Designing a minibinder against an archaeal sliding clamp

Our target is the DNA polymerase sliding clamp from Archaea.

The target sequence: MRLIESSASDTPLPKISYDAKIGLTSTAFDKILGDVQVVSDYLTITATPSKAEFSGKGDSGEVVIDLEKGMEELTDISVEQDSTGTYSLEYLNPIVKAVGTSAGSVTCEYSTAKPLRIEFKVANMGRIHFYLAPRVES

The starting binder: SEDDLLAFLLSGENAFVRIDKFIASNEEEERLALRIIRKLIEHFPKNAEIRFSRKELPDGKSRFDMEILKYPQ

Computed backbone of the complex, before any changes:
């Protein structure tokens, strides 16, 4: 591990225009990741204006979890265009394990073929931003 | 820069994490901030570039900042 002292807190965040924004409770997100990782190393997010779907598919089966508008777990949903993204749990799990339920809410923003942006709001202390490149299909 | 970070994210299965301006106002919040930072450092895959800063503010609060740049293994 290499520690470098710097004032990196002022690094601008990427300006990415996203087609989908999904807000959910951190407890729901953690449970979803836990359920999906039973069958897959990847999380697929599919969003329409009224539903966010989290899924994984592997040799042992498929997990599909739908959060529909009106459910307590889905705190926000805004979709300009139907969008699907697939992302590695290898990177998502460490973030969720580190933050856990210390964050009240999680916001996911993505578009097909663009980096996933995740924001955790941690009490009154601040926020954690996480950007993850989508899985490359080839 | 913003463009450099975006290029990094699009050049492969890369990840970027930022904790900025985490303000811990008491011992409980400080322990939580340190726990989150330790878990990120401990559990993130190898081949990551990590920047970390801790500053004590004039009023006795602590400010934490962190960035992680992660490349594919």
């Amino acid at each position: 591990m290499r520690l470098i002292e710097s004032s990196a807190s002022d690094t601008p965040l990427p300006k990415i225009s996203y087609d989908a924004k999904i807000g959910l409770t951190s407890t729901a997100f953690d449970k979803i990741l836990g359920d999906v990782q039973v069958v897959s190393d990847y999380l697929t997010i599919t969003a329409t204006p009224s539903k966010a779907e989290f899924s994984g598919k592997g040799d042992s089966g498929e997990v599909v979890i739908d959060l529909e508008k009106g459910m307590e777990e889905l705190t926000d949903i805004s979709v300009e265009q139907d969008s699907t993204g697939t992302y590695s749990l290898e990177y998502l799990n460490p973030i969720v394990k580190a933050v856990g339920t210390s964050a009240g809410s999680v916001t996911c923003e993505y578009s097909t073929a663009k980096p996933l942006r995740i924001e955790f709001k941690v009490a009154n202390m601040g926020r954690i931003h996480f950007y993850l490149a989508p899985r490359v299909e080839s | 820069s913003e463009d450099d970070l975006l290029a990094f994210l699009l050049s492969g299965e890369n990840a970027f994490v930022r904790i900025d301006k985490f303000i811990a106002s008491n011992e409980e919040e400080e322990r939580l901030a340190l726990r989150i930072i330790r878990k990120l450092i401990e559990h993130f895959p190898k081949n990551a570039e990590i920047r970390f800063s801790r500053k004590e503010l004039p009023d006795g609060k602590s400010r934490f900042d962190m960035e992680i740049l992660k490349y594919p293994q």

Every structure here, and every verdict on whether binding rises, falls or holds, is computed rather than measured.

We begin with I19E and L32N. The binder's I19 rests against target I128, and its L32 against target S102 and M125. These edits decrease predicted affinity, so the starting binder remains the incumbent, our best so far. Both new residues only graze the target, and binder I23 loses its backbone hydrogen bond to M125. Polar side chains probably suit this greasy patch poorly.

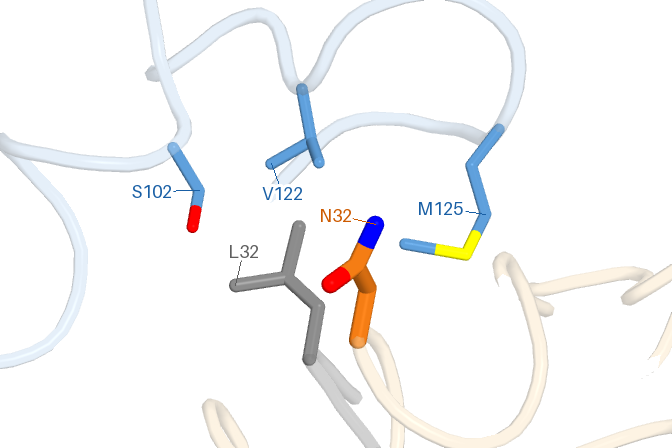
L32N beside target S102, V122 and M125, with the old side chain gray, the new one orange and the target blue. Throughout, dashed lines are the polar contacts of just the one model drawn; some don't hold up in repeat predictions, and the text doesn't count them.

Next the binder is altered by F22L and L32I. F22 lies across target V122, M125, G126, R127 and I128, with L32 also on M125. The modelled grip stays about the same, and the incumbent stands. Leucine gives up R127 and I128, while isoleucine keeps M125. Binder I36 now reaches V122 and I128, perhaps compensating.

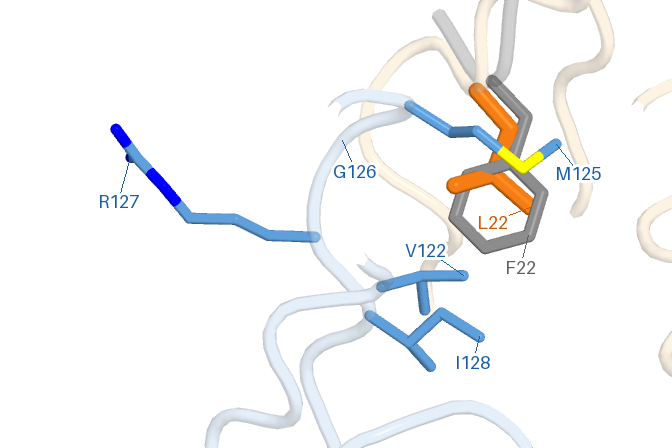
F22L with target V122, M125, G126, R127 and I128.

Now take L40F and R51K, where L40 touches target I95 and A98 and R51 brushes target I4. This pair leaves predicted binding essentially as is, and we set it aside. Lysine finds no lasting partner. Phenylalanine adds target V99 and I128, so there seems to be room for a ring, without evident reward.

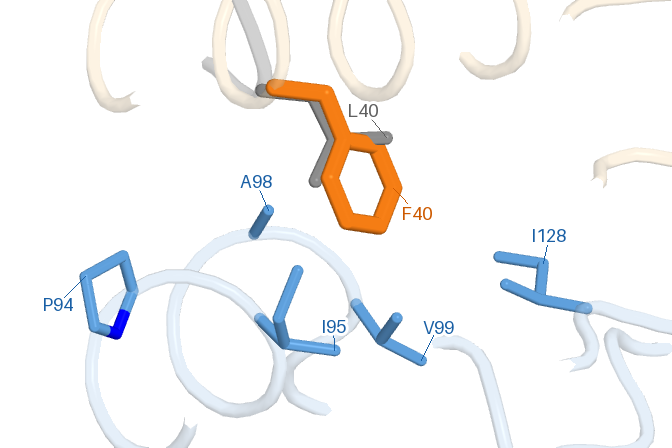
L40F among target P94, I95, A98, V99 and I128.

I19N and E29F replace the binder residues meeting target I128 and M125, respectively. Predicted affinity falls sharply, and we keep the incumbent. The model cannot place this binder reliably, so there are no new contacts to read. A polar residue at 19 is again suspect, although the bulky phenylalanine could contribute.

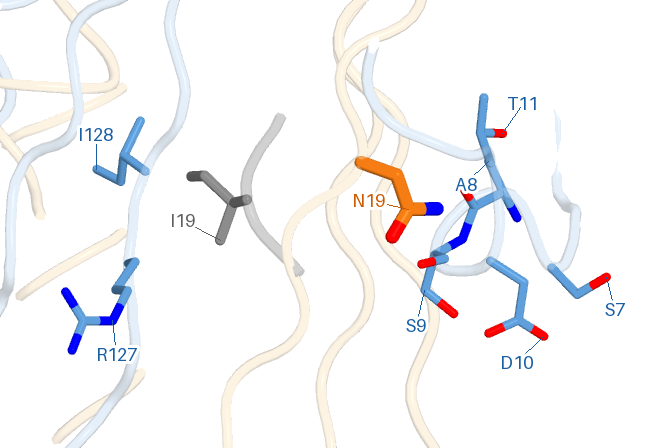
I19N overlaid on the incumbent's pose, near target S7 to T11, R127 and I128.

Our next design carries E2G and I23E. Binder E2 touches target K15, and I23 makes that backbone bond to M125. The computed grip hardly changes, so neither edit is retained. Glycine skims target P12 to P14, and glutamate preserves the bond, which presumably depends little on the side chain.

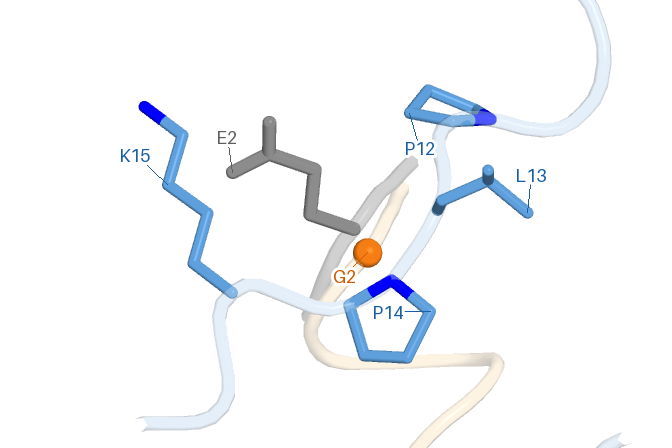
E2G beside target P12, L13, P14 and K15.

With F22M and E29V, we return to two residues sharing target M125, F22 also covering its neighbors. The edits weaken predicted binding and are dropped. Valine still meets M125, but methionine holds only M125 and I128, and binder L40 loses target I95. Thinner hydrophobic coverage may be the cost.

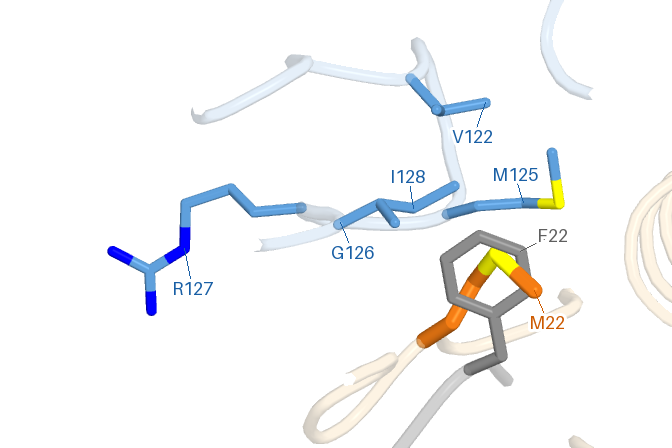
F22M with target V122, M125, G126, R127 and I128.

Consider F16Y and L40I. Binder F16 leans on target Y131 and bonds to its backbone, while L40 sits against target I95 and A98. Together these edits increase predicted affinity, giving us a new incumbent. Tyrosine keeps both interactions, and isoleucine only lightly touches I95, A98, V99 and I128. The contacts don't explain the gain.

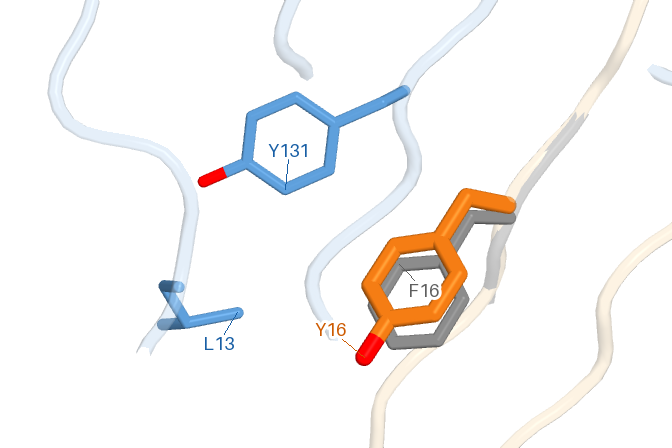
F16Y beside target L13 and Y131.

To that design we add E2W and A24W. E2 now lies against target P12, while A24 has no consistent partner. The modelled grip loosens greatly, and the incumbent stays. The tryptophans reach target P14 and I16, and M125, respectively, but other binder residues lose target I16, R127 and R135. The large rings may disturb the surrounding fit.

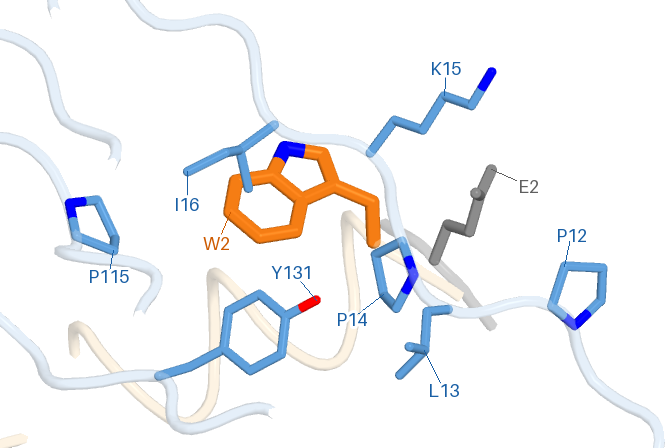
E2W with target P12 to I16, P115 and Y131.

Then come N14P and H43P. Binder N14 forms a backbone bond with target A133, and H43 touches target P94. Predicted binding is left about as is, and we discard both. Each proline preserves its contact. Proline has no backbone NH to donate, so position 14 presumably bonds through its carbonyl.

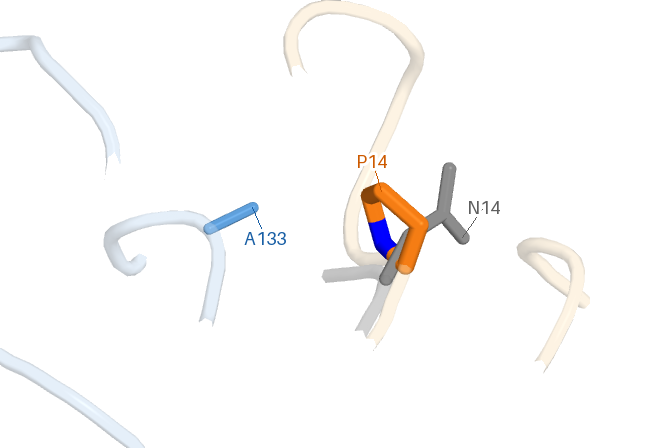
N14P beside target A133.

L5A and K70Y change a leucine resting on target P14 and a lysine that both touches and hydrogen-bonds to target Y91. They do not appreciably alter predicted affinity, and the incumbent holds. Alanine still reaches P14, and tyrosine repeats both of lysine's roles, suggesting some freedom at these positions.

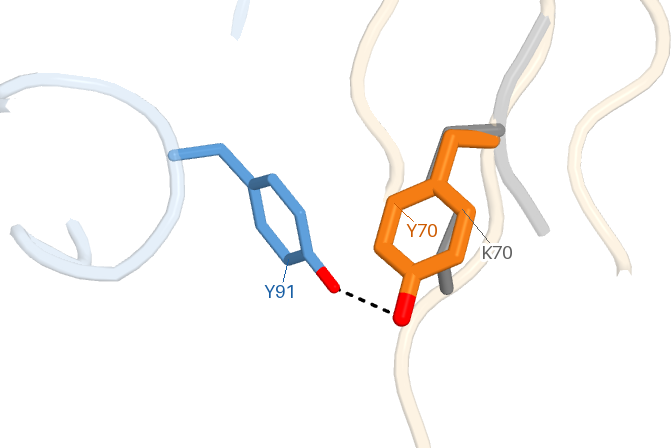
K70Y beside target Y91.

The binder is next altered by Y16Q and R51Y. Y16 pairs with target Y131, while R51 has no regular contact. The computed grip is much as it was, so neither edit stays. The new tyrosine finds target R2. Glutamine maintains the backbone bond and the contact with Y131, so a ring at 16 appears dispensable.

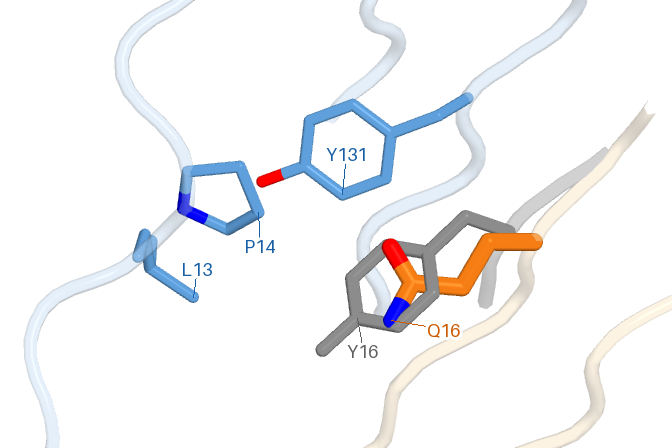
Y16Q with target L13, P14 and Y131.

Now we try Y16V and R18M. Alongside Y16 on target Y131, binder R18 touches target L13 and hydrogen-bonds to the backbones of T11 and H129. The pair weakens predicted binding and is dropped. The binder shifts, bringing valine to target Y91 and methionine to I128 and F130. Both positions lose their hydrogen bonds, and binder A15 takes over the bond to A133 from N14, suggesting that the strand has slipped.

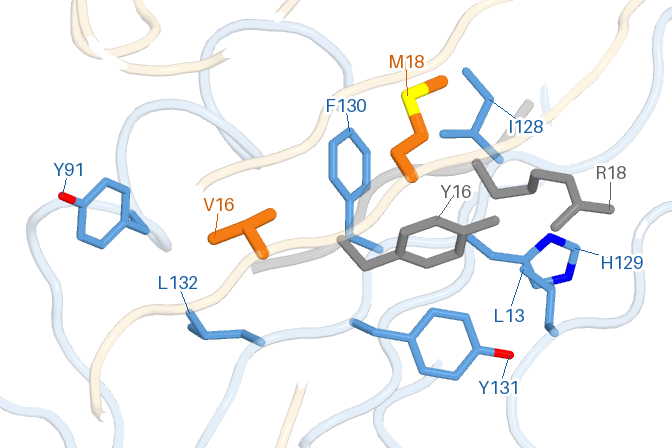
R18M and Y16V with target L13, Y91 and I128 to L132.

N14A and E29T replace the residue bonded to target A133 and the glutamate against target M125. Predicted affinity increases, and this becomes the incumbent. Alanine keeps the backbone bond, threonine just grazes M125, and binder L9 moves from target P115 to P14. The contacts offer no clear reason, and neither edit can claim the credit alone.

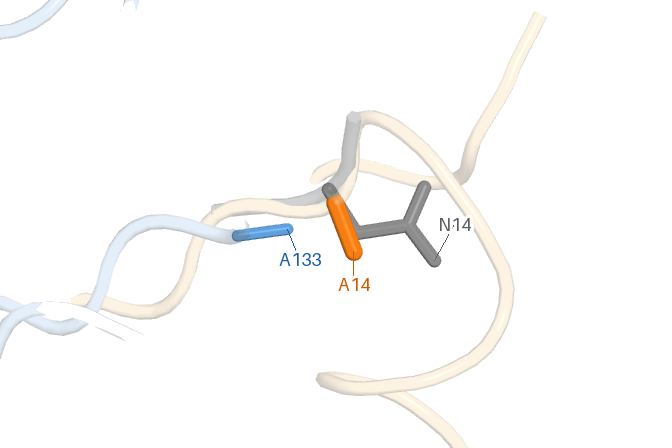
N14A beside target A133.

From here we make L32M and I40S. L32 touches target M125, and I40 brushes target I95, A98 and I128. The modelled grip loosens, so we keep the incumbent. Methionine adds target S102 and V122, but serine skims only I95, which binder F44 loses altogether. Since leucine, isoleucine and phenylalanine were all tolerated at 40, lost hydrophobic bulk is a plausible cause.

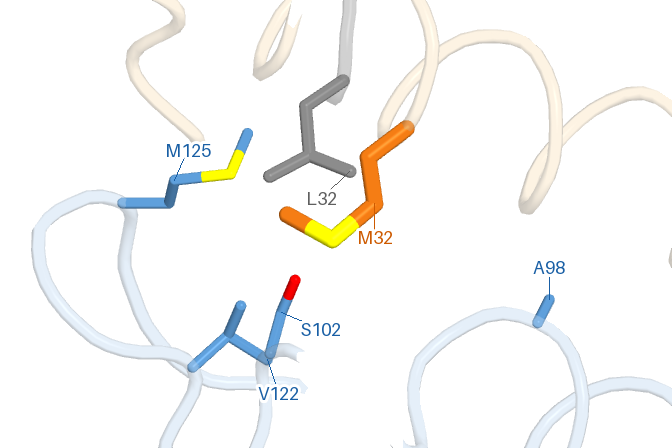
L32M among target A98, S102, V122 and M125.

Take R18K and F52Y. R18 bonds to target T11 and H129 and lies against T11 and L13, while F52 grazes target I4. These edits leave predicted binding roughly as is and are not kept. Tyrosine meets target L3 and E5 and makes a backbone bond with S6. Lysine retains both of arginine's bonds, suggesting that another long, basic side chain can serve.

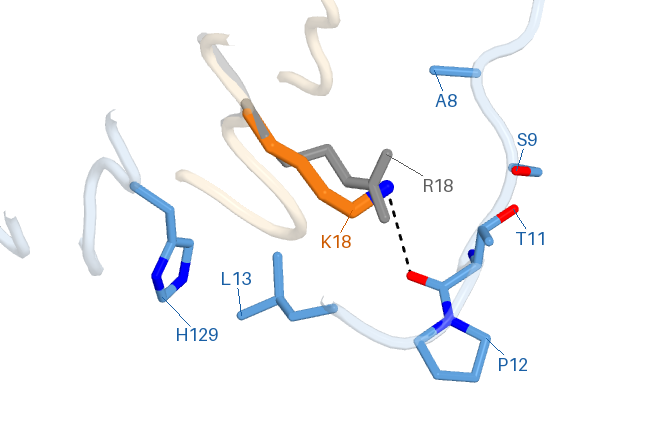
R18K with target A8, S9, T11, P12, L13 and H129.

Now D4A is paired with F22L. Binder D4 has no stable contact, and F22 covers target V122, M125, G126 and I128. Predicted affinity increases, and both edits enter the incumbent. Alanine makes no steady contact either, leucine keeps just M125 and G126, and binder L9 regains target P115. Alanine might stabilize the binder's first helix, but F22L earlier had a different partner and background, so we cannot isolate the cause.

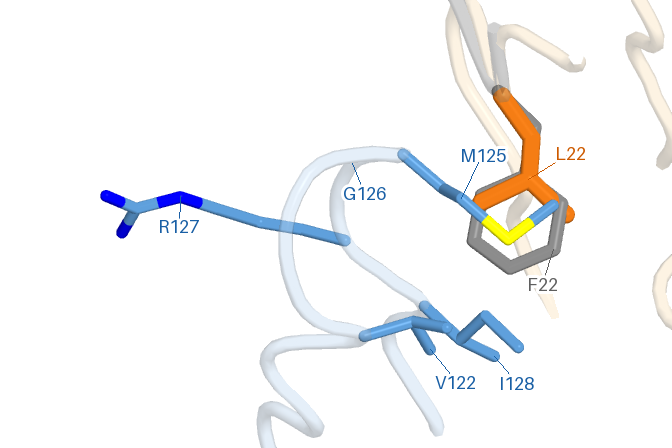
F22L beside target V122, M125, G126, R127 and I128.

The binder is then altered by L5I and Q73N. L5 touches target P14, while the terminal Q73 has no regular partner. The computed grip stays about level, and the incumbent is unchanged. Neither new residue settles against the target, so the contact from position 5 seems to matter little.

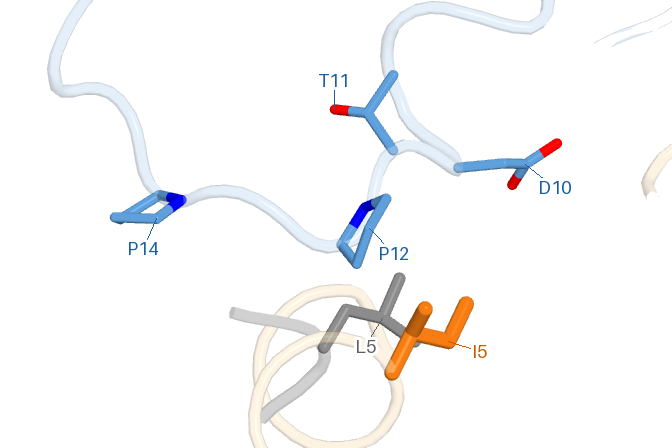
L5I near target D10, T11, P12 and P14.

We turn to R18L and T29E. R18 engages target T11, L13 and H129, and T29 meets target M125. The pair greatly weakens predicted binding and is dropped. The binder adopts a different pose, with glutamate still on M125 but leucine lacking any steady contact. Earlier incumbents carried E29, which points to R18L, probably because leucine cannot supply a side-chain hydrogen bond to T11.

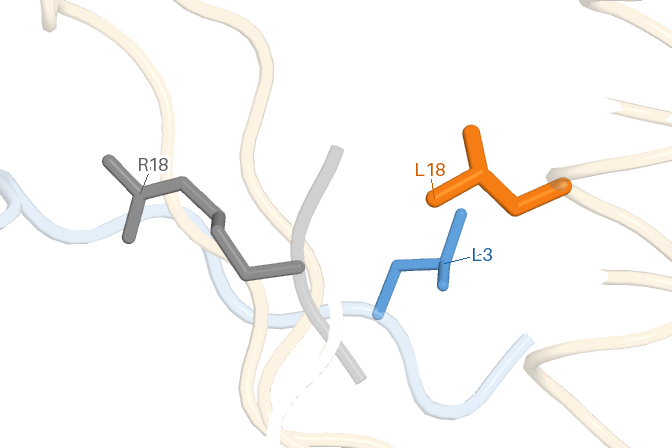
R18L near target L3, with the old binder overlaid on the new pose.

The best design overall carries D4A, N14A, F16Y, F22L, E29T and L40I. It has a confidently modelled interface and is predicted to bind far better than the starting binder.

Its sequence: SEDALLAFLLSGEAAYVRIDKLIASNEETERLALRIIRKIIEHFPKNAEIRFSRKELPDGKSRFDMEILKYPQ

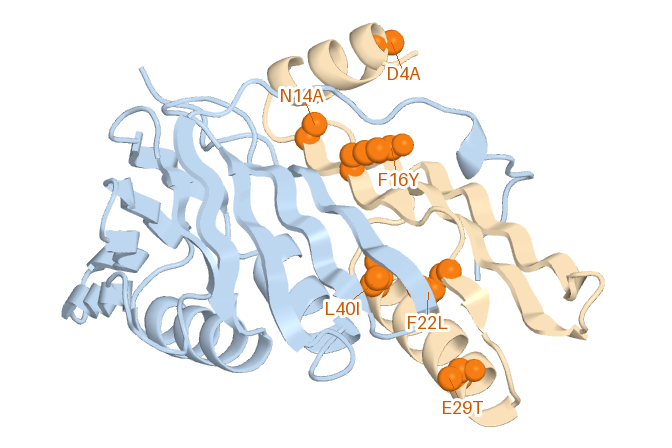
The final complex, with the target pale blue, the binder pale orange and the changed side chains as orange spheres.

So what does this target want? The predictions favor a binder strand whose positions 14, 16 and 18 make backbone bonds with target A133, Y131 and H129, with another from position 23 to M125. Position 18 appears to need a long, basic side chain able to bond to target T11. Tyrosine, phenylalanine or glutamine can serve at 16, and alanine suits 14.

Around that strand, the predictions favor hydrophobic contact: binder V17 and I19 against target F130 and I128, L9 and L10 against target P115, and F44 against target Y91 and I95. Leucine or phenylalanine fits at 22, leucine or isoleucine at 32, and a sizeable nonpolar residue at 40, while threonine suits 29. Although every edit came with a partner, the predictions argue against polar residues at 19, serine at 40, nonpolar replacements at 18, and tryptophans together at 2 and 24. They favor preserving the strand pairing over simply adding contacts.